# Substitutions in a minibinder against the Cronobacter gp18 domain-containing protein

The target is a cyanophage baseplate Pam3 plug gp18 domain-containing protein from Cronobacter, possibly a single domain of it.

Target sequence: MGNYEIPLTPDNQHFSIDLNGSTYQLRLIWRDGAWIMDIEDTAGQRRLNGLPLLPGVDLLAQHSHLAFGFALRVVSDDGAPPGENTLGITSRLYVLTEPL

Starting 94-residue minibinder: SLETLRIMKEMAFLMENGGGGSKAKRAIADLLKELKAQKIKNPSHKAAAQRMSSIAEQYIESDDPDELRALAKHARRLANKLERMVIAFMKAHN

This is the structural model for those sequences.
């Protein structure tokens, strides 16, 4: 399985995606000058709302107790948070199931 | 995933240009069957195909012109995203 990109577009979007053997709902909304992500599993047991997409960090780092089993990282060509029109283009979201 | 990309580009074209009518929706439904039959190993490409499948299902079921336009816009951007990912994948494996 390894590490791979979650394909995003510069749109408010809400979709199901299989991550590390489980299905999750992801929602991304451009709000107040930032892309904000919500993630929940389909059972509704693990839900995180309001995660800003910031490069350089694991978006799930403060929630290790939920044991997702993967990290989420944003990588931007210019090192900046994704802009309104750059999500999925120059700022990409990755799932990391293996250490780098 | 060149075949997956071809299918998604055709779906996006029909959503953009087919007028939202039953003929376009039948063609999209046929492409949806082809898309779901694809055996996609790359997880990023598979995720893009799954998202396009959801968009197509919503398009077929909708009669709202504003919703159809929004779905067509989203479908085109997703096809373009897959194209960028396929190009990057081919460069990494040249």
């Amino acid at each position: 399985m390894g590490n791979y990109e979650i394909p995003l577009t510069p749109d408010n979007q809400h979709f199901s995606i299989d991550l590390n053997g489980s299905t999750y709902q992801l929602r991304l909304i451009w709000r107040d000058g930032a892309w904000i992500m919500d993630i929940e599993d389909t059972a509704g047991q693990r839900r995180l709302n309001g995660l800003p997409l910031l490069p350089g960090v694991d978006l799930l780092a403060q929630h290790s107790h939920l044991a997702f089993g993967f990290a989420l990282r944003v990588v931007s060509d210019d090192g900046a948070p994704p802009g309104e029109n750059t999500l999925g283009i120059t700022s990409r979201l990755y799932v990391l199931t293996e250490p780098l | 995933s060149l075949e997956t990309l071809r299918i998604m580009k055709e779906m996006a074209f029909l959503m953009e240009n087919g007028g939202g009518g039953s003929k376009a929706k039948r063609a999209i439904a046929d492409l949806l069957k082809e898309l779901k039959a694809q055996k996609i190993k790359n997880p990023s490409h598979k995720a893009a195909a799954q998202r396009m499948s959801s968009i197509a299902e919503q398009y077929i079921e909708s009669d709202d012109p504003d919703e159809l336009r929004a779905l067509a816009k989203h479908a085109r951007r997703l096809a373009n995203k897959l194209e960028r990912m396929v190009i990057a994948f081919m460069k990494a494996h040249n």

The site combines target strand residues, including Y4, E5, Q13, F15 and I17, with loop residues such as P7, T9, D11 and G88. Binder helix 3 lies along the strands, helix 4 mainly faces the loops, and both meet target P7.

All structures and changes in binding described here come from computation, not experiment. Each candidate is built on and compared with the reference, the best design so far.

## 1. R51W+R84Q

Binder R51, in helix 3, hydrogen-bonds to target Q13 and the P7 backbone and rests against F15; binder R84, in helix 4, grazes target G88 and I89. The pair is predicted to be deleterious. The candidate cannot be placed reliably on the target, so no contacts explain the loss.

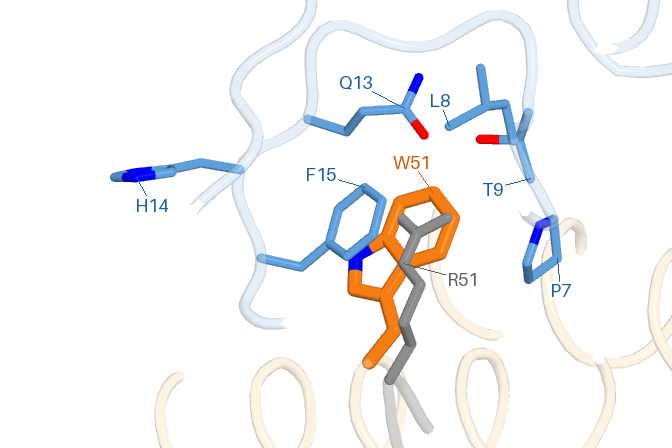
R51W near target P7, Q13 and F15, with the old side chain gray, the new one orange and target residues blue. Each close-up shows one of several predicted models, with close polar atoms joined by dashes; the text goes by what most predictions agree on, which may be fewer bonds.

## 2. H74N

Binder H74, in helix 4, lies against target loop residue D11. Its substitution gives a large predicted gain, and the candidate becomes the reference. N74 keeps that contact and adds a hydrogen bond to the target N12 backbone, while binder R51 gains one to target T9. The smaller amide may let the loop fit more closely.

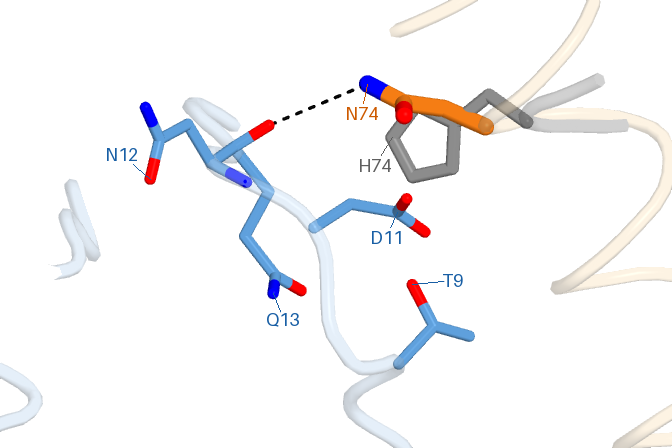
H74N beside target T9, D11 and N12.

## 3. A48I+K81T

Binder A48 (helix 3) and K81 (helix 4) both touch target P7; the lysine also forms a salt bridge with target E5 and a hydrogen bond to the G88 backbone. A large predicted loss follows. I48 still meets target P7, but T81 makes neither polar link. Lost anchoring, crowding at position 48, or both could be responsible.

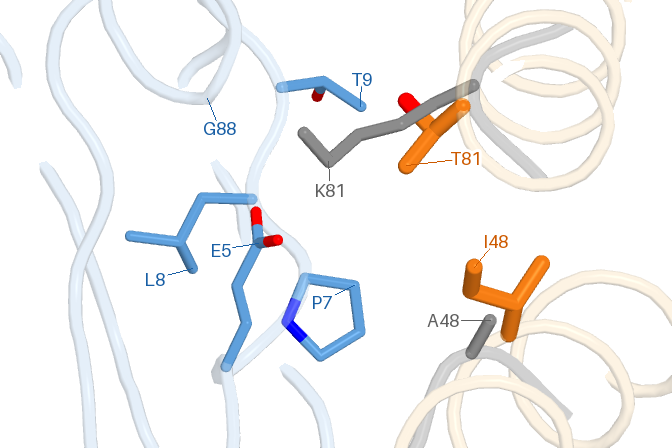
K81T and A48I near target E5, P7 and G88.

## 4. P43F+R77N

Binder P43, in helix 3, touches target M1 and Y4. Binder R77, in helix 4, contacts target T9, pairs with D11 and hydrogen-bonds to the P10 backbone. The combination is predicted to be beneficial, and both substitutions enter the reference. F43 spans target Y4, E5, I17, L19 and V95. N77 hydrogen-bonds to target D11, whose salt bridge passes to binder K73. Covering the hydrophobic patch plausibly helps, though neither substitution is isolated here.

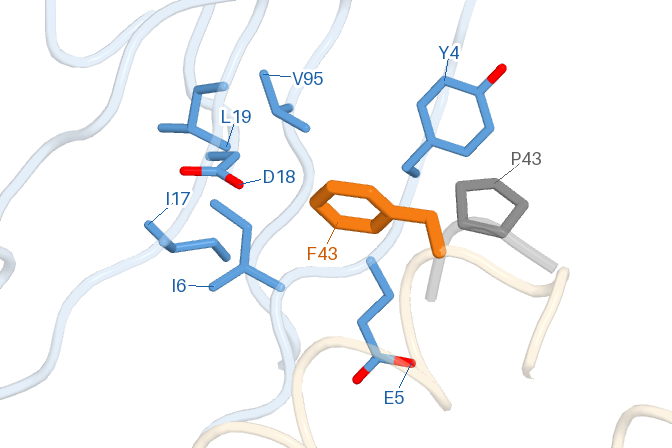
P43F with target Y4, I17, L19 and V95.

## 5. F43I

Binder F43 covers target Y4, E5 and the patch formed by I17, L19 and V95. Isoleucine here is predicted to be strongly deleterious. I43 reaches only target Y4, suggesting that the shorter, branched side chain gives up the patch without adequate compensation.

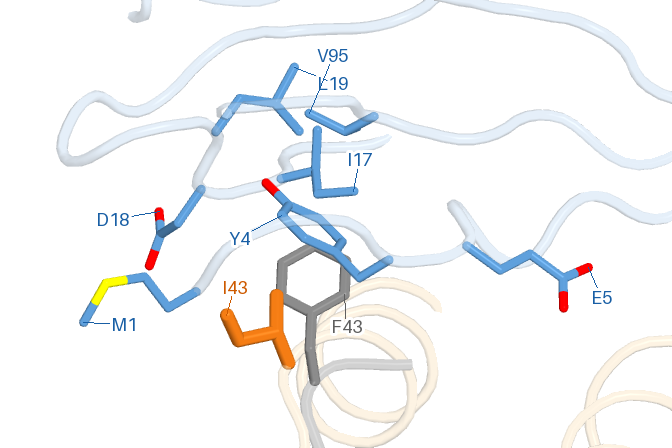
F43I near target Y4, I17, L19 and V95.

## 6. A48Y

The methyl group of binder A48 sits against target P7. Tyrosine produces a large predicted loss. Although Y48 hydrogen-bonds to target E5, the binder shifts and its S44 loses a hydrogen bond to the backbone of that same glutamate. The space probably cannot hold a ring without displacing helix 3.

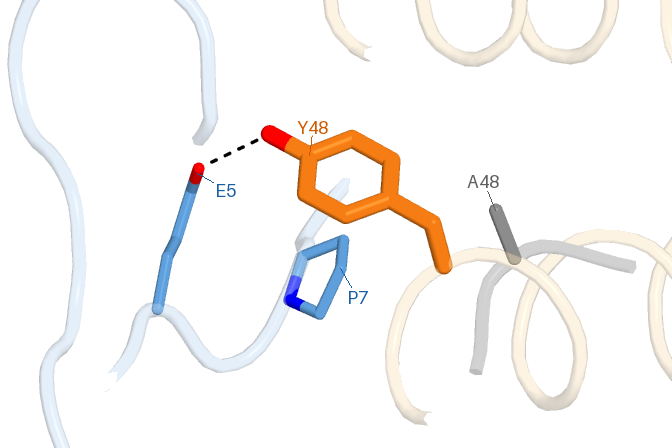
A48Y beside target E5 and P7.

## 7. R51W

Binder R51 touches target F15 and donates hydrogen bonds to Q13 and the P7 backbone. The predicted loss with tryptophan is large. W51 contacts target P7, T9, Q13 and F15 but makes neither bond, and the binder moves, shedding helix 4 contacts. The rigid indole appears too bulky here.

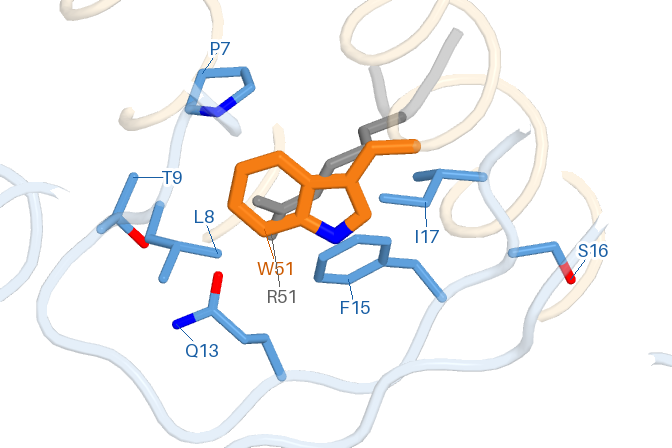
R51W among target P7, T9, Q13 and F15.

## 8. N80D

Binder N80, in helix 4, has no persistent contact with the target. The substitution is predicted to be neutral, leaving the reference unchanged. D80 also stays out of the interface, which probably explains why the added charge is tolerated.

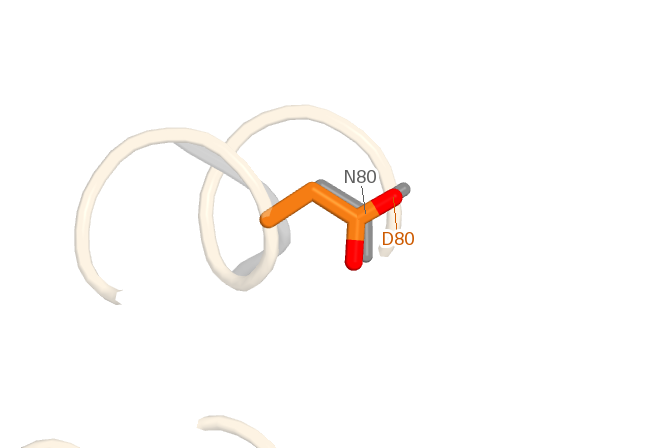
N80D, with no target residue near enough to draw.

## 9. N74V+R84E

In the current reference, binder N74 only brushes target D11, and binder R84 leans on target I89. This candidate shows a large predicted loss. V74 sits against target D11, while E84 makes no lasting contact. A nonpolar group beside the aspartate may be unfavorable, but its effect cannot be separated from the charge reversal.

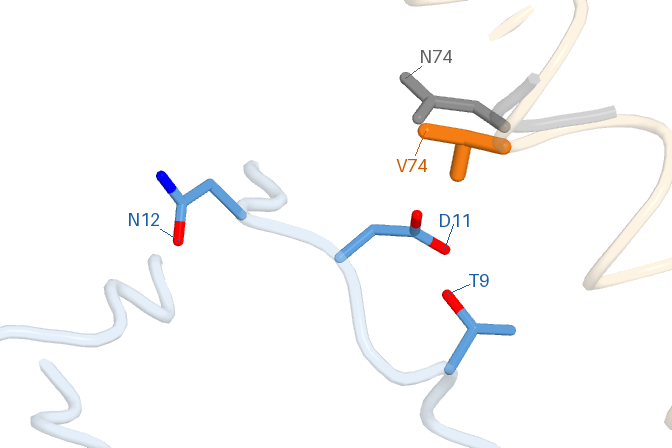
N74V near target T9, D11 and N12.

## 10. F43R

The ring of binder F43 lies across target Y4, E5, I17, L19 and V95. Arginine is predicted to be neutral and is not retained. Like isoleucine, R43 touches only target Y4, but here binder Q50 gains contacts with target I17 and D18, including a backbone hydrogen bond. These may compensate for the missing ring.

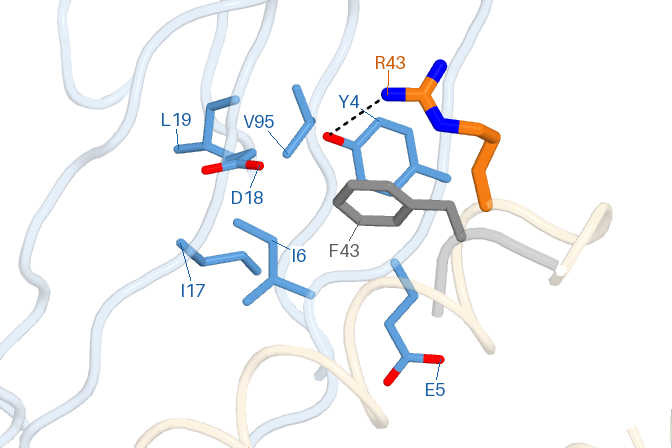
F43R with target Y4, I17, D18 and L19.

## 11. N77L

Binder N77 contacts target T9 and hydrogen-bonds to D11. Leucine brings a predicted loss. L77 touches the same residues but cannot form the bond, which suggests that polar pairing matters here beyond simply filling the space.

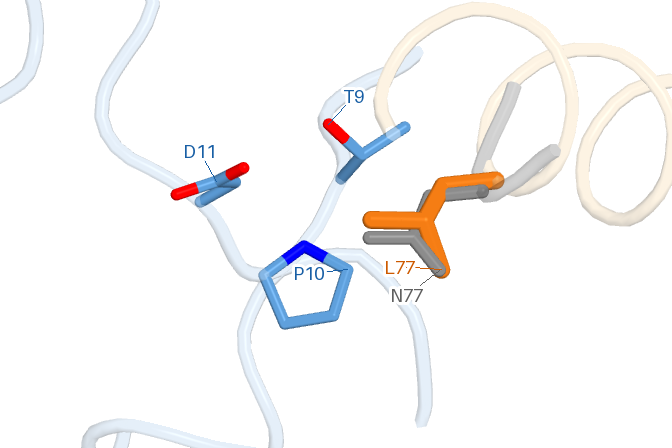
N77L beside target T9, P10 and D11.

## 12. L78H+M85S

In helix 4, binder L78 meets target T9 and binder M85 meets target P7. Together the substitutions are predicted to be strongly deleterious. H78 stays against the threonine, whereas S85 loses hold of the proline. Replacing nonpolar packing with polar groups is the likely cost, at either or both positions.

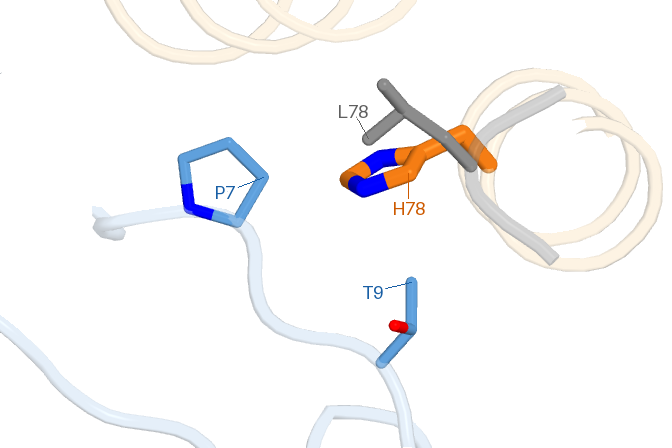
L78H near target P7 and T9.

## 13. A48L+K81S+R84E

Binder A48 touches target P7, binder K81 engages target E5, P7 and G88, and binder R84 contacts target I89. The result is a large predicted loss. L48 remains on the proline and E84 forms a salt bridge with target R92, but S81 loses the lysine's polar links. The new ion pair apparently cannot offset those losses, possibly compounded by bulk at position 48.

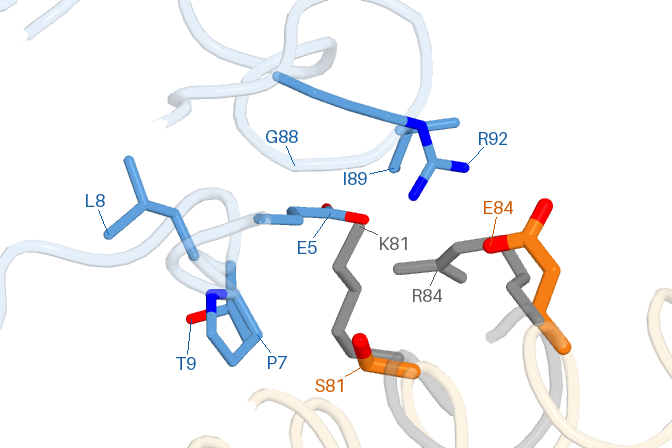
K81S and R84E with target E5, G88, I89 and R92.

## 14. F43I+S44R+A48W

Along helix 3, binder F43 covers the hydrophobic patch, S44 hydrogen-bonds to the target E5 backbone, and A48 abuts target P7. This set is predicted to be strongly deleterious. I43 keeps only target Y4, R44 bonds to the target N3 backbone, and W48 stays on the proline. The binder shifts and loses its polar links to target D11. Crowding by tryptophan would be consistent with A48Y, although any of the three may contribute.

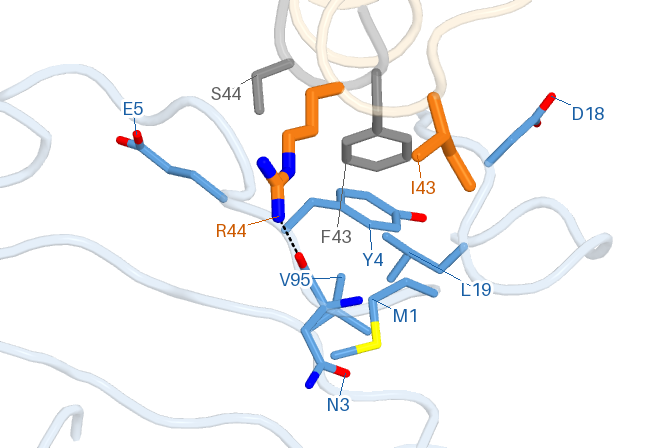
F43I and S44R near target N3, Y4 and E5.

## 15. R26K+A47F+R51I

Binder R26, in helix 2, has no stable target contact. In helix 3, binder A47 touches target P7, and binder R51 meets target F15 while bonding to Q13 and the P7 backbone. The candidate gives a predicted gain and becomes the reference, with all three substitutions. F47 reaches target E5, I6, P7, I17, L19 and V95, taking over the patch from binder F43, and I51 lies against target P7, F15 and I17. This broader nonpolar surface probably outweighs the lost hydrogen bonds, though individual contributions are unresolved.

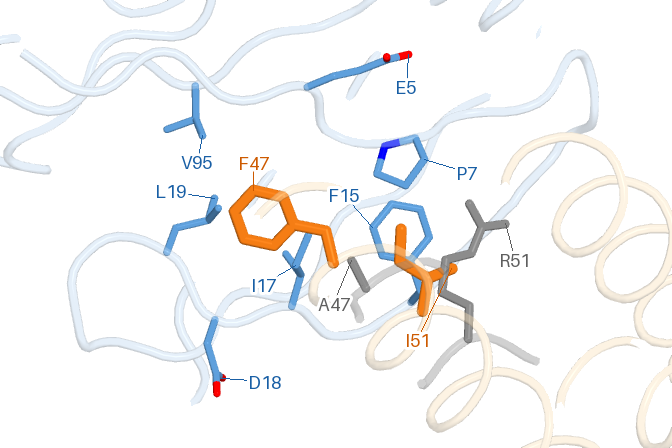
A47F and R51I among target P7, F15, I17, L19 and V95.

## 16. N77L+K81N

Binder N77 hydrogen-bonds to target D11, and binder K81 links to target E5 and the G88 backbone. Changing both is predicted to be deleterious. L77 touches target T9 and P10, N81 bonds to the target L8 backbone, and binder R84 picks up the salt bridge to target E5. These replacements seem insufficient, in keeping with the earlier loss from N77L alone.

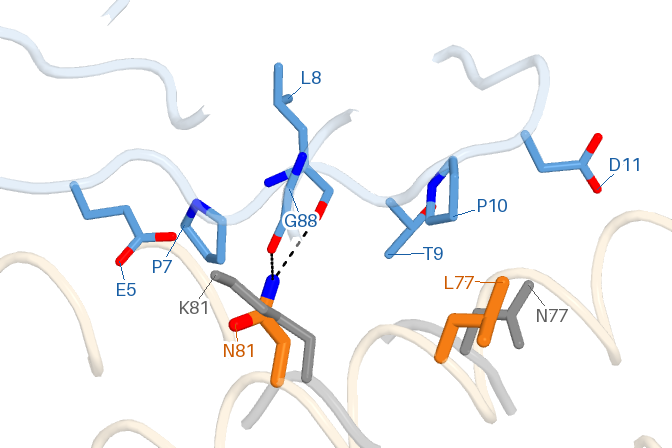
K81N and N77L with target E5, L8, T9 and D11.

## 17. I51Y+N74A+N77Y

Binder I51 contacts target P7, F15 and I17, while binder N74 and N77 hydrogen-bond to the target N12 backbone and D11, respectively. A large predicted loss results. Y51 bonds to target T9 and Q13 and Y77 to the target G88 backbone, but A74 only skims target T9 and both asparagine bonds disappear. The new bonds may not repay the disturbed fit along the loop.

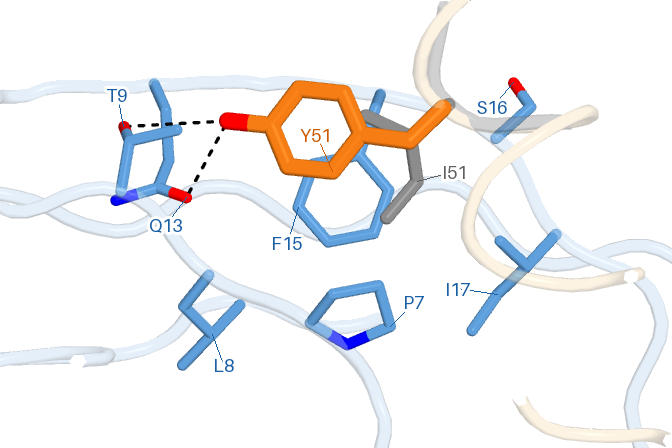
I51Y near target P7, T9, Q13 and F15.

## 18. F43L+S44Y

Binder F43 now touches only target Y4, and binder S44 hydrogen-bonds to the target E5 backbone. Predicted binding is essentially unchanged, and the reference stands. L43 preserves the tyrosine contact, while Y44 trades the bond for packing against target E5 and P7. With binder F47 on the patch, a ring at position 43 may be dispensable.

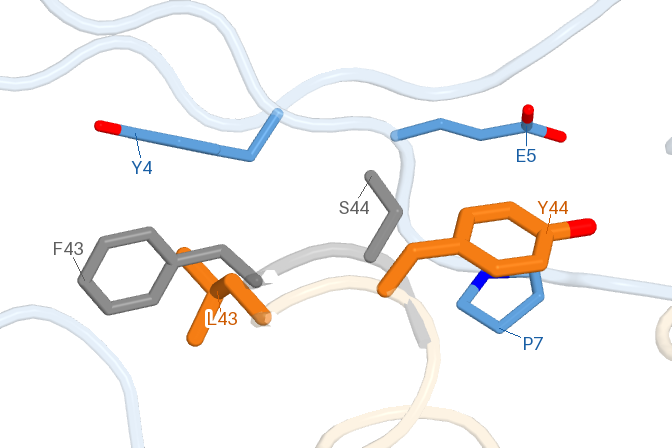
S44Y and F43L beside target Y4, E5 and P7.

## 19. F47I+I51L

Binder F47 extends from target E5, I6 and P7 to I17, L19 and V95, and binder I51 meets target P7, F15 and I17. The pair incurs a large predicted loss. L51 keeps the same partners, but I47 retains only target I6 and P7. Withdrawal from the patch is the likelier cause, although neither substitution is tested alone.

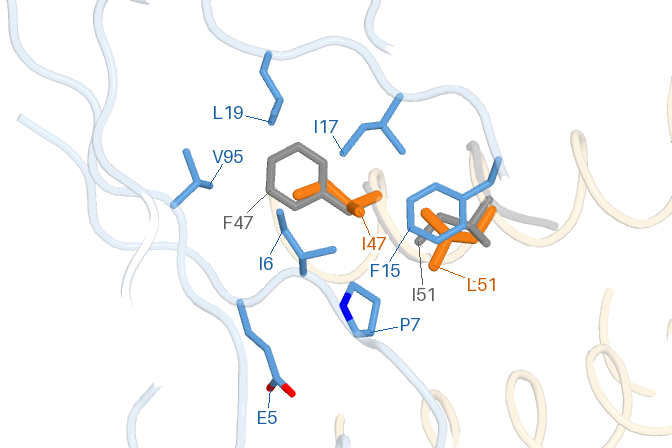
F47I and I51L with target P7, F15, I17, L19 and V95.

## Final design and target preferences

Candidate 15 is the best design overall. It carries R26K+P43F+A47F+R51I+H74N+R77N and shows a large predicted gain over the start, with a confidently modelled interface.

Final sequence: SLETLRIMKEMAFLMENGGGGSKAKKAIADLLKELKAQKIKNFSHKFAAQIMSSIAEQYIESDDPDELRALAKNARNLANKLERMVIAFMKAHN

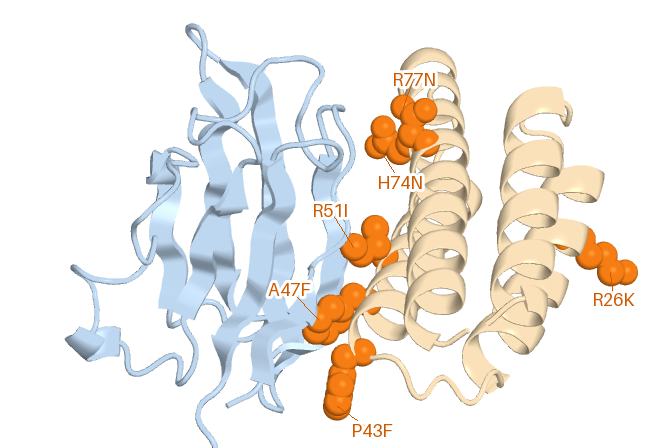
The final complex, with the target pale blue, the binder pale orange and side chains that differ from the start as orange spheres.

On helix 3, the predictions favor a phenylalanine covering target I17, L19 and V95, supplied from binder position 43 or, in the best design, from position 47 alongside an aliphatic I51. Binder S44, Q50, S54 and Q58 border this core with hydrogen bonds to the target backbone at E5, D18, S16 and H14, respectively.

On helix 4, they favor polar partners for the target loops: asparagine at 74 for the target N12 backbone, asparagine at 77 and lysine at 73 for target D11, and lysine at 81 for target E5 and G88. Nonpolar binder L78 and M85 complete the packing around target P7. Support for positions 78, 81 and 85 comes from combined substitutions, and for 73 from contacts alone.

The predictions disfavor bulk at binder position 48, large aromatics at 51, leucine at 77, and isoleucine in place of whichever phenylalanine covers the patch. They also caution against adding a hydrogen bond or salt bridge when the same change shifts the binder or gives up its links to the target loops.